# Fitting a helical minibinder to sigma-70

Exposed hydrophobic patches, separated and rimmed by charged side chains, make an awkward site: a binder must cover the nonpolar surface without stranding a charge. That is the problem posed here by RNA polymerase subunit sigma-70 from Bacteroidota, possibly just one domain of it. All structures and binding outcomes below are computed, and none has been tested by experiment.

Target sequence: MIENGLKKRFLELVNQHKVIIHKISRIYGDTPEDREDLFQEILLNLWKGYPSFRGESKFSTWLYRITLNTCITLYRKKSRSPKTDSISDQHRVIPDDINIVGNGEELRLLYSAIDKLDKLEKAIIILYLEEKSYEEIAEIVGITPNHTGVKISRIREKLRKYFKNENT

Starting binder, an 82-residue helical miniprotein: MSLLERLREKLRTGFDVEELMDFALHNAVISALENPDEDPDEAARRMIDEIRENFEDLDEEDIEEAAEEFKRAYRRRVRRLR

The predicted pose of the binder on its target:
């Protein structure tokens, strides 16, 4: 039997961060089944690594690294069946200054935009939106801070083009 | 507010119904491992409190559905542990 104290402490720490784990799982997972598989694999990988976590970084930084690496490793391409390629599901072109969008539509647009990014770009923009510094992002993703800045600039341009195309 | 600031805010506070159901199921896994002897109704109330902290403009019917899904999953998980 695993010592309940170590397991309990682990679950308390994971519980403090579970919202971001759910959000990351939504971004990388296509179906509810994919997201459940991701969540369970993330928990397993976090647990496997927890006894060896030495506190050389913040727990949240370590958690992000394991979570994103798990998702990137298990990432499945969506080339077989685009979610919304039906013309009837494409809403009318919405002008920039007209807001017919409810709260759920704005979130759907965000997820659609992030979906266009590759798996590494997804990780970088998630961390950026979570207000991680370029240095933190570089450490988590395994690139240099200079490369992080370049990639963020290119991601911003991709997102700007995506939202412009959605409005025309 | 800039595009990225709007997206940041939406990512933090927005959940769709699909995420709400995922959150309930994932919470049930964590809750069963953490507190296997808890009254399922009490565990569900704690989850509802967390949902309200993370969601805006919540539909009460969706919250009730999430609570019921949580309790079913929690009971299944606790039974497996015992």
């Amino acid at each position: 039997m695993i010592e309940n104290g170590l397991k309990k402490r682990f679950l308390e720490l994971v519980n403090q961060h579970k919202v971001i784990i759910h959000k990351i799982s939504r971004i990388y997972g296509d179906t509810p089944e994919d997201r459940e598989d991701l969540f369970q694999e993330i928990l397993l990988n976090l647990w496997k690594g927890y006894p060896s976590f030495r506190g050389e970084s913040k727990f949240s930084t370590w958690l992000y690294r394991i979570t994103l690496n798990t998702c990137i490793t298990l990432y499945r391409k969506k080339s077989r069946s685009p979610k919304t390629d039906s013309i009837s599901d494409q809403h009318r072109v919405i002008p920039d200054d007209i807001n017919i969008v409810g709260n759920g539509e704005e979130l759907r647009l965000l997820y659609s935009a992030i979906d266009k990014l590759d798996k590494l770009e997804k990780a970088i923009i998630i961390l950026y939106l979570e207000e991680k510094s370029y240095e933190e992002i570089a450490e988590i993703v395994g690139i240099t801070p200079n490369h992080t800045g370049v990639k963020i600039s290119r991601i911003r341009e991709k997102l700007r083009k995506y939202f412009k195309n959605e409005n025309t | 507010m800039s595009l990225l600031e709007r997206l940041r805010e939406k990512l933090r506070t927005g959940f769709d119904v699909e995420e709400l159901m995922d959150f309930a199921l994932h919470n049930a896994v964590i809750s069963a491992l953490e507190n296997p002897d808890e009254d399922p109704d009490e565990a569900a109330r704690r989850m509802i409190d967390e949902i309200r902290e993370n969601f805006e403009d919540l539909d009460e019917e969706d919250i009730e559905e999430a609570a019921e899904e949580f309790k079913r999953a929690y009971r299944r998980r606790v039974r497996r542990l015992r």

Each trial alters the template, the best design so far. Substituted residues belong to the binder, and the partners they touch belong to the target.

## Trial 1

Gly14 goes to Asp and Asp22 to Ala. The loop glycine grazes target Lys23 and Leu107, while Asp22 forms a salt bridge with Arg35. In the prediction, the pair seems to hurt binding badly. No reliable pose emerges, perhaps because a bridge is lost or the loop cannot accommodate a side chain.

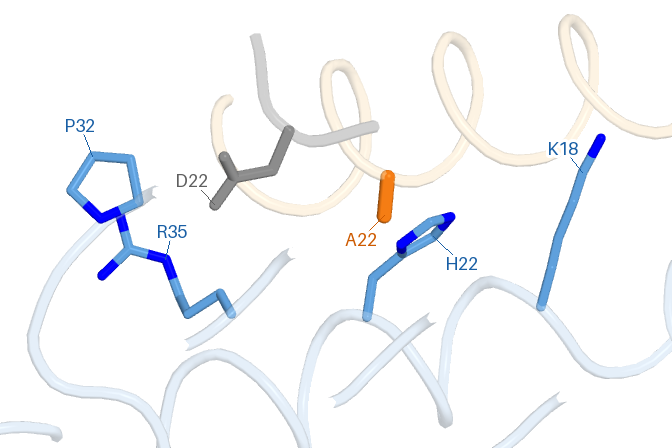
Asp22 to Ala, overlaid on the template's pose near target Arg35, with the old side chain gray, the new orange and target residues blue. These views use one predicted model apiece and draw its polar contacts as dashes; only those that persist from model to model count as bonds in the text.

## Trial 2

Phe23 goes to Leu and His26 to Trp. Phe23 lies against target Lys18, Val19 and His22; His26 hydrogen-bonds to His22 and touches Phe39. Predicted binding falls far behind the template's, with no dependable pose. Reshaping two neighboring rings may spoil the fit around target His22.

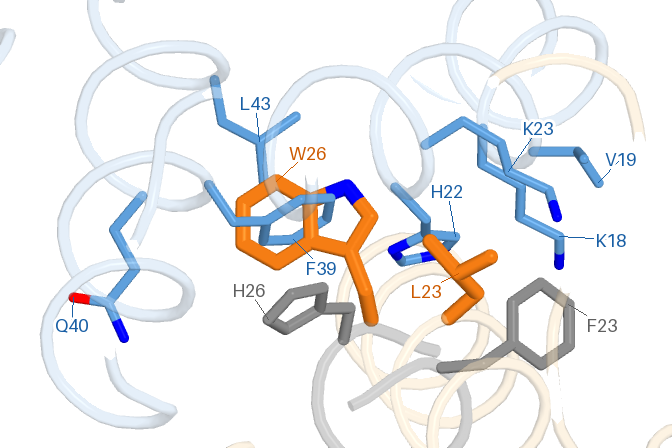
Phe23 to Leu and His26 to Trp, overlaid on the template's pose by target Val19, His22 and Phe39.

## Trial 3

Leu3 goes to Val and Leu4 to Gln. In helix 1, Leu3 touches target Phe163, and Leu4 touches Tyr128 and Arg156. The binder is now expected to bind far more weakly and cannot be placed with confidence. Shortening one leucine and making the other polar probably removes too much hydrophobic cover.

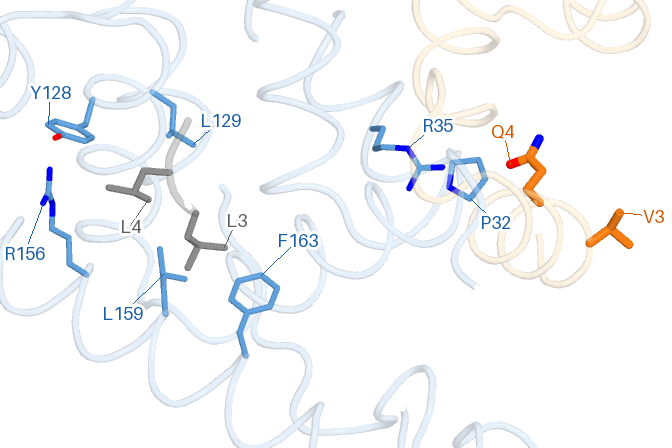
Leu3 to Val and Leu4 to Gln, overlaid on the template's pose by target Tyr128, Arg156 and Phe163.

## Trial 4

Asp22 goes to Glu and Arg77 to Glu. Asp22 pairs with target Arg35, while Arg77, in helix 4, only brushes Glu36 and Gln40. The pair seems to help modelled binding and enters the template. Glu22 keeps the bridge and reaches target Pro32; Glu77 makes no lasting contact. The extra reach may help, but the two effects cannot be separated.

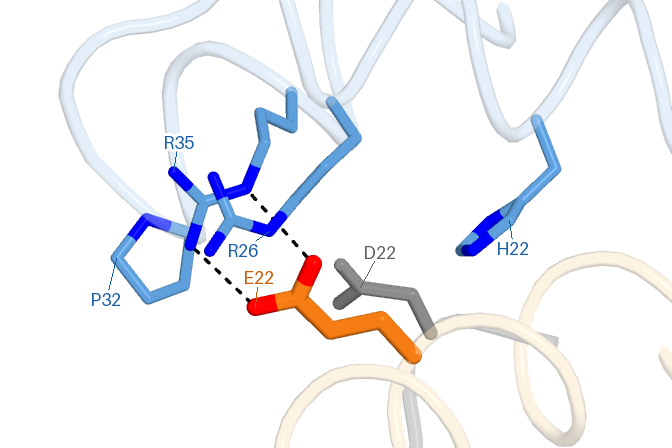
Asp22 to Glu, beside target Pro32 and Arg35.

## Trial 5

Leu7 goes to Phe and Leu11 to Gln. Leu7 meets target Leu110 and Phe163; Leu11 rests on Lys23, Leu110 and Leu129. Computed binding trails the template's. Phe7 adds contacts with Leu129 and Leu159, while Gln11 trades its packing for a hydrogen bond to Glu130. That bond may not repay the lost hydrophobic contact.

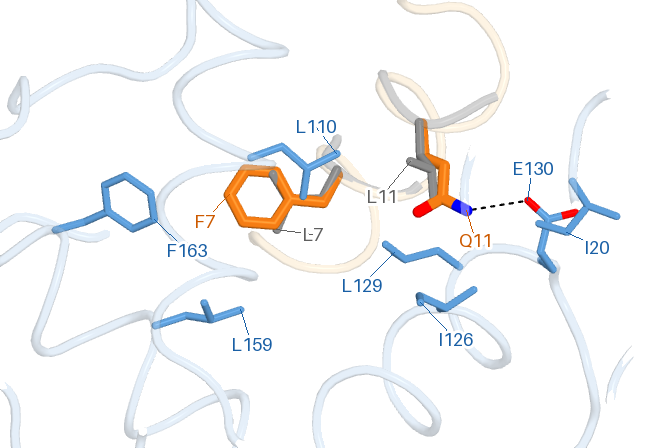
Leu7 to Phe and Leu11 to Gln, among target Leu110, Leu129, Glu130 and Phe163.

## Trial 6

Leu3 goes to Glu and Arg8 to Met. Leu3 touches target Leu159, Arg160 and Phe163, and Arg8 lies along Leu129 and Glu131. The variant is predicted to bind about as strongly as before, so the template stands. Glu3 lets go, Met8 keeps Leu129, and binder Glu5 bridges to target Arg156. Both original side chains look dispensable, although the new bridge may compensate.

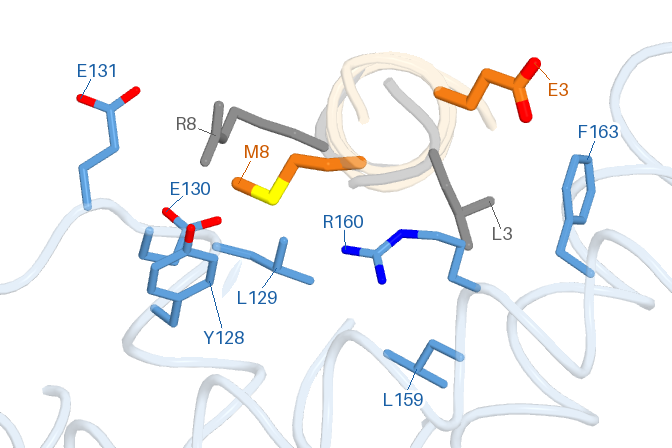
Leu3 to Glu and Arg8 to Met, near target Leu129, Glu131 and Phe163.

## Trial 7

Arg6 goes to Lys and His26 to Ile. Arg6 pairs with target Glu106, and His26 contacts His22 and Phe39. These substitutions seem to hurt predicted binding severely, leaving no trustworthy pose. Lysine keeps the charge, whereas isoleucine has neither a ring nor a hydrogen-bonding side chain, so I suspect position 26 without being able to isolate it.

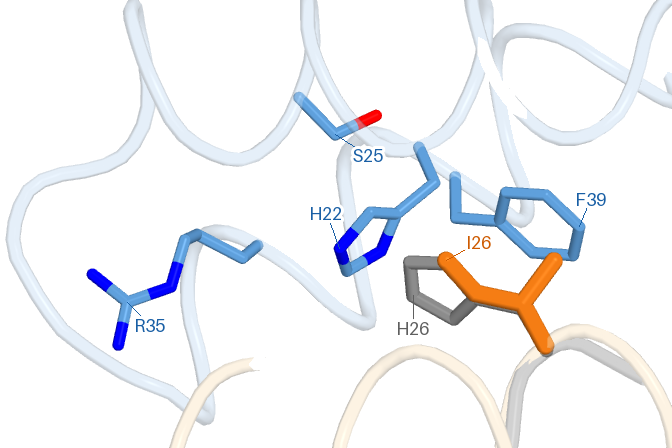
His26 to Ile, overlaid on the template's pose near target His22 and Phe39.

## Trial 8

Leu7 goes to Trp and Phe23 to Tyr. Leu7 sits on target Leu110 and Phe163, and Phe23 on Lys18, Val19 and His22. Predicted binding surpasses the template's, and both substitutions are carried forward. Trp7 adds Leu159, while Tyr23 keeps the same partners. The broad indole plausibly covers its hydrophobic patch better, though nearby binder leucines give up some packing.

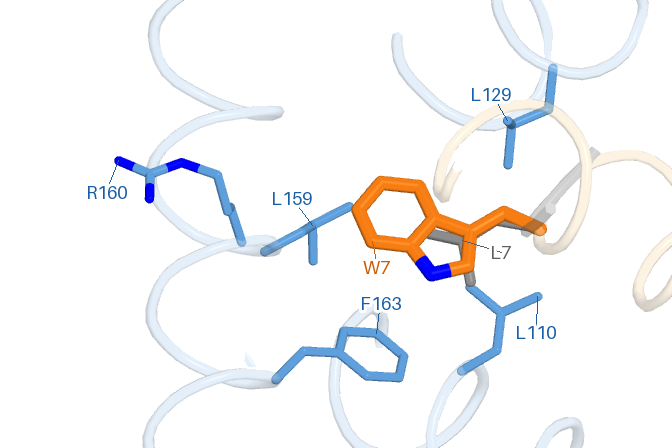
Leu7 to Trp, against target Leu110, Leu159 and Phe163.

## Trial 9

Arg6 goes to Tyr and Glu50 to Arg. Arg6 forms a salt bridge with target Glu106, and Glu50, in helix 3, forms one with Lys18. Afterward, the binder is expected to bind much more weakly. The pose shifts, Tyr6 hydrogen-bonds to Glu106, and Arg50 sits close to the like-charged Lys18. Two lost bridges and a new repulsion are the likely cost.

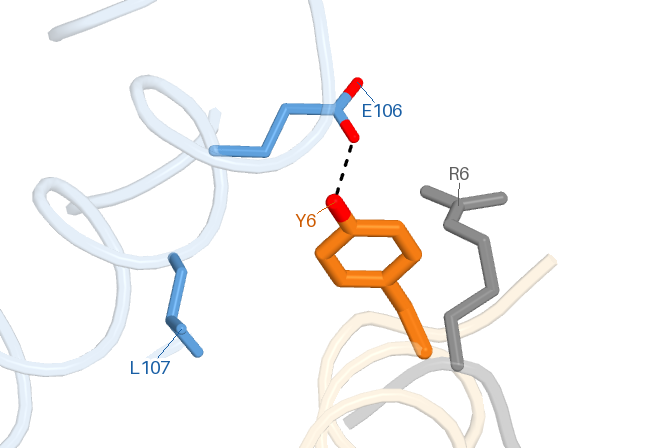
Arg6 to Tyr, near target Glu106 and Leu107.

## Trial 10

Lys10 goes to Ala and Glu22 back to Asp. Lys10 hydrogen-bonds to target Asn103 and touches Glu106; Glu22 meets Pro32 and Arg35. The pair seems not to matter for computed binding and is not kept. Ala10 nestles against Glu106 and Leu107, and Asp22 retains the Arg35 bridge. Either acid apparently serves, which tempers the argument from reach in trial 4.

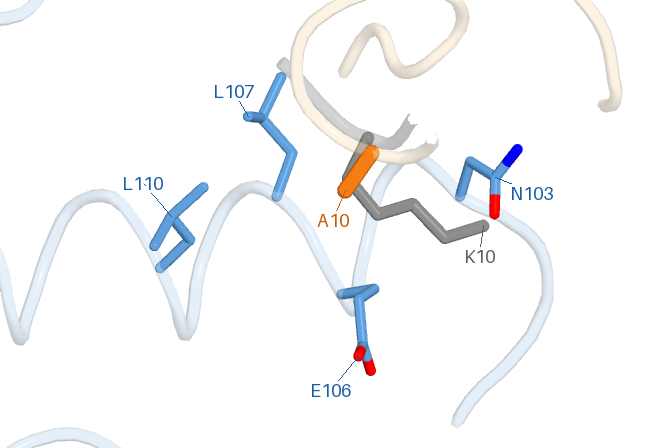
Lys10 to Ala, beside target Asn103, Glu106 and Leu107.

## Trial 11

Arg12 goes to Gln and Phe15 to Glu. Arg12 bridges to target Glu130 and Glu131, while Phe15, in the loop, covers His22 and Lys23. Modelled binding drops far below the template's. Gln12 scarcely reaches the target, though Glu15 hydrogen-bonds to His22 and pairs with Lys23. These exposed polar contacts probably cannot replace the ring and the arginine's bridges.

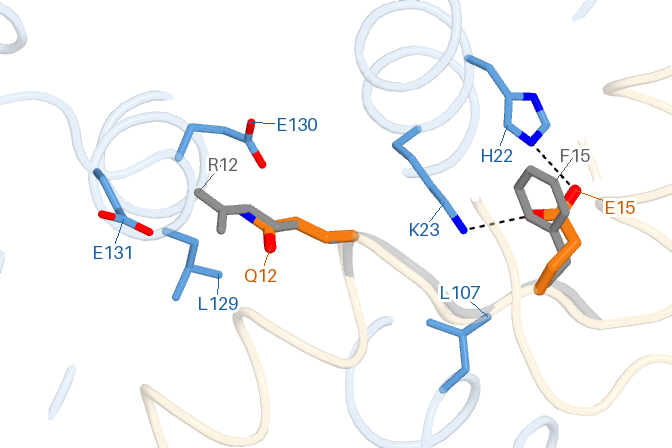
Arg12 to Gln and Phe15 to Glu, near target His22, Lys23, Glu130 and Glu131.

## Trial 12

Glu18 goes to Met and Ile30 to Leu. Glu18 pairs with target Arg35, and Ile30 touches Val14, Lys18 and Phe39. Predicted affinity stays about the same, as does the template. Met18 makes only glancing contact, while Leu30 adds Leu43. The lost bridge may be redundant, since binder Glu22 also serves Arg35.

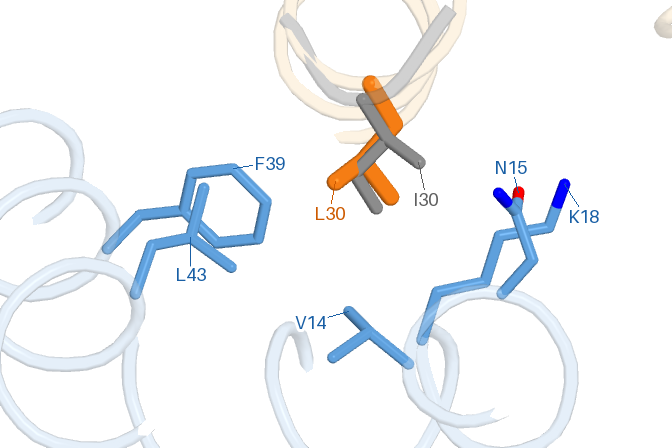
Ile30 to Leu, among target Val14, Lys18, Phe39 and Leu43.

## Trial 13

Leu25 goes to Ala and Val29 to Leu. Both are in helix 2, where Leu25 has no persistent target contact and Val29 touches Phe39. The pair seems to help predicted binding and joins the template. Leu29 spans Phe39 and Leu43, while Ala25 stays clear of the target. Fuller hydrophobic cover is the natural reading, though Ala25 could act indirectly.

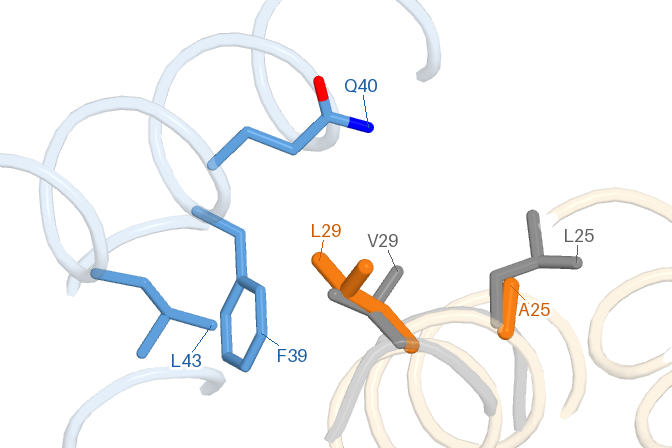
Leu25 to Ala and Val29 to Leu, near target Phe39 and Leu43.

## Trial 14

Tyr23 goes back to Phe and Asp57 to His. Tyr23 rests on target Lys18, Val19 and His22, and Asp57, in a loop, hydrogen-bonds to Asn103. Computed binding resembles that of the template, which is retained. Phe23 keeps the same partners, and His57 touches Asn103 without the bond. The hydroxyl looks optional, pointing tentatively to Trp7 for the gain in trial 8.

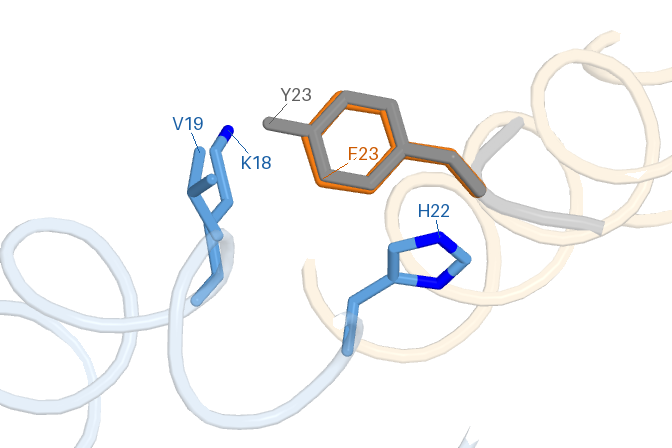
Tyr23 to Phe, against target Lys18, Val19 and His22.

## Trial 15

Tyr23 goes to Leu and His26 to Trp. Tyr23 covers target Lys18, Val19 and His22, while His26 hydrogen-bonds to His22 and touches Phe39. The resulting binder is predicted to bind more weakly. Unlike in trial 2, this pairing yields a pose: Leu23 keeps only His22, and Trp26 adds Ile21 and Arg35 but loses the hydrogen bond. Neighboring hydrogen bonds also vanish, suggesting that the bulk disrupts a polar network.

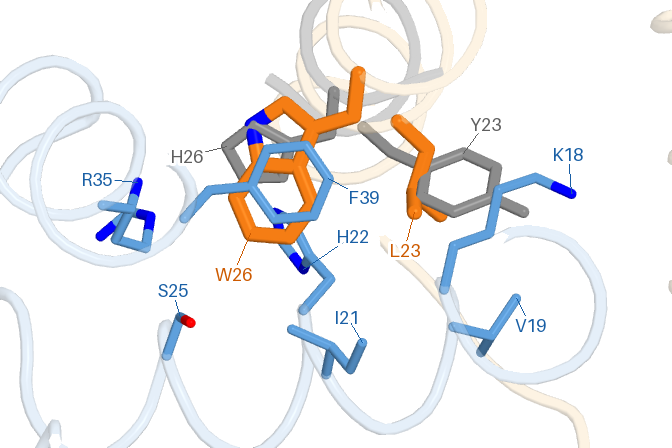
Tyr23 to Leu and His26 to Trp, around target Ile21, His22, Arg35 and Phe39.

## Trial 16

Glu34 goes to Asp and Phe55 to Lys. Glu34 touches target Leu11 and hydrogen-bonds to Asn15; Phe55 rests on Val19. The pair seems to make little difference to modelled binding and is left out. Asp34 finds a bridge to target Lys8, while Lys55 merely skims Val19. These peripheral contacts may simply trade off.

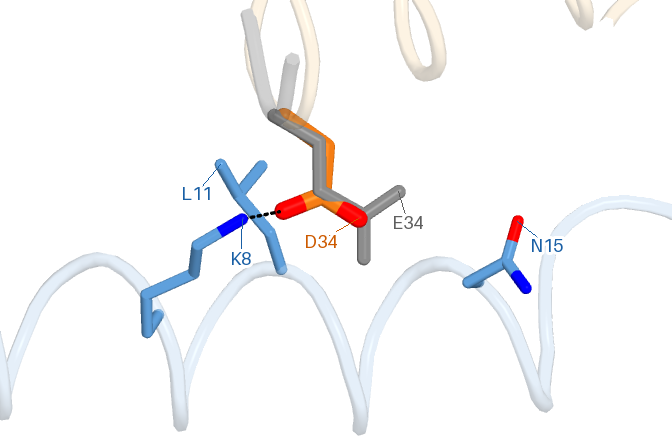
Glu34 to Asp, near target Lys8, Leu11 and Asn15.

## Trial 17

Leu4 goes to Val and Phe15 to Asp. Leu4 lies on target Tyr128 and Leu129, and Phe15 on His22 and Lys23. Predicted binding lags far behind the template's. Val4 touches Arg156 instead, Asp15 hardly engages, and binder Gly14 loses its backbone hydrogen bond to target Lys23. As in trial 11, an acid may be unable to anchor this loop, though Val4 could share the blame.

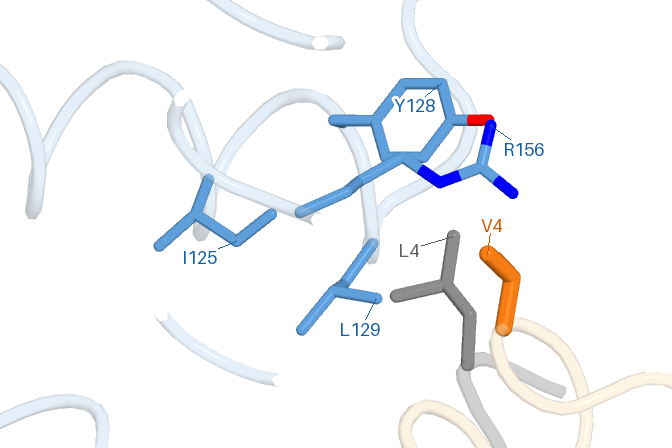
Leu4 to Val, near target Tyr128, Leu129 and Arg156.

## Trial 18

Leu11 goes to Phe and Glu22 to Tyr. Binder Leu11 touches target Lys23 and Leu129, while Glu22 bridges to Arg35. Following these substitutions, the binder is expected to bind more weakly. Phe11 gains partners, including Ile20, Ile27 and Ile126, while Tyr22 touches Arg35 without a bridge. The missing charge may outweigh that packing, or the ring may crowd its pocket.

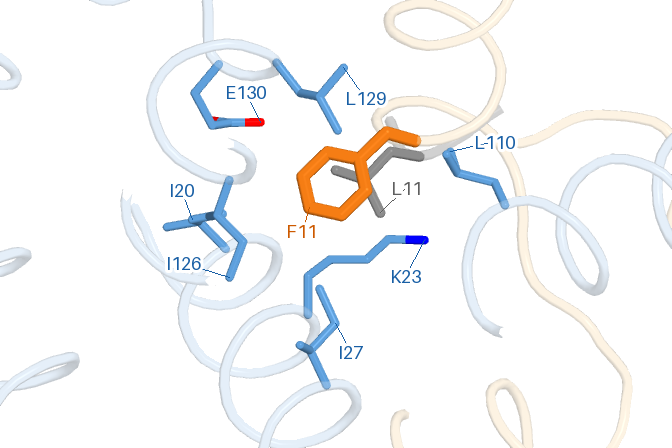
Leu11 to Phe, among target Ile20, Lys23, Ile27, Ile126 and Leu129.

## What the target wants

The best design comes from trial 13 and carries Trp7, Glu22, Tyr23, Ala25, Leu29 and Glu77. Its interface is modelled with confidence, and it is predicted to bind far better than the start.

Final binder: MSLLERWREKLRTGFDVEELMEYAAHNALISALENPDEDPDEAARRMIDEIRENFEDLDEEDIEEAAEEFKRAYRREVRRLR

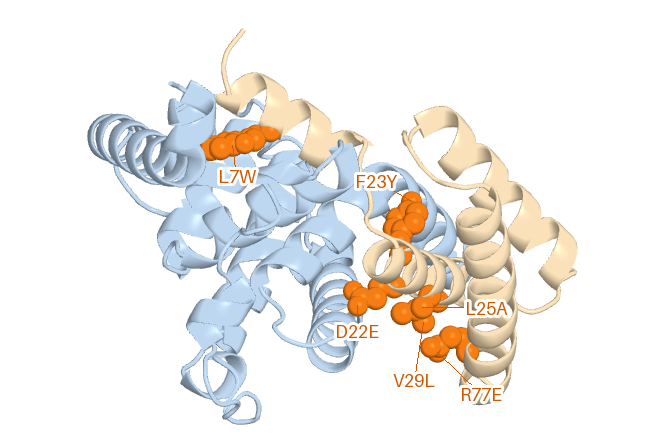
The final complex, with the target pale blue, the binder pale orange and side chains that differ from the start as orange spheres.

Since substitutions came in pairs, preferences at single positions remain inferences. The predictions favor hydrophobic cover at both ends of the site. Binder helix 1 offers Trp7 to target Leu110, Leu159 and Phe163, with leucines at 4 and 11 against Leu129. Helix 2 offers Leu29 and an aliphatic residue at 30 to target Phe39.

Between these patches, the predictions favor Gly14, Phe15, Phe or Tyr at 23, and His26, gathered around target His22 and Lys23. Charges are best kept complementary: an acid at 22 for target Arg35, Glu50 for Lys18, Arg6 for Glu106 and Arg12 for Glu131. Binder positions 3, 8, 10, 18, 34, 55 and 57 appear more forgiving.

The models argue against acids at 14 or 15, glutamine at 4 or 11, replacing His26, removing the charge at 22, and facing target Lys18 with another positive charge. Added bulk is no guarantee of better predicted binding, particularly when it comes with the loss of a salt bridge or hydrogen bond.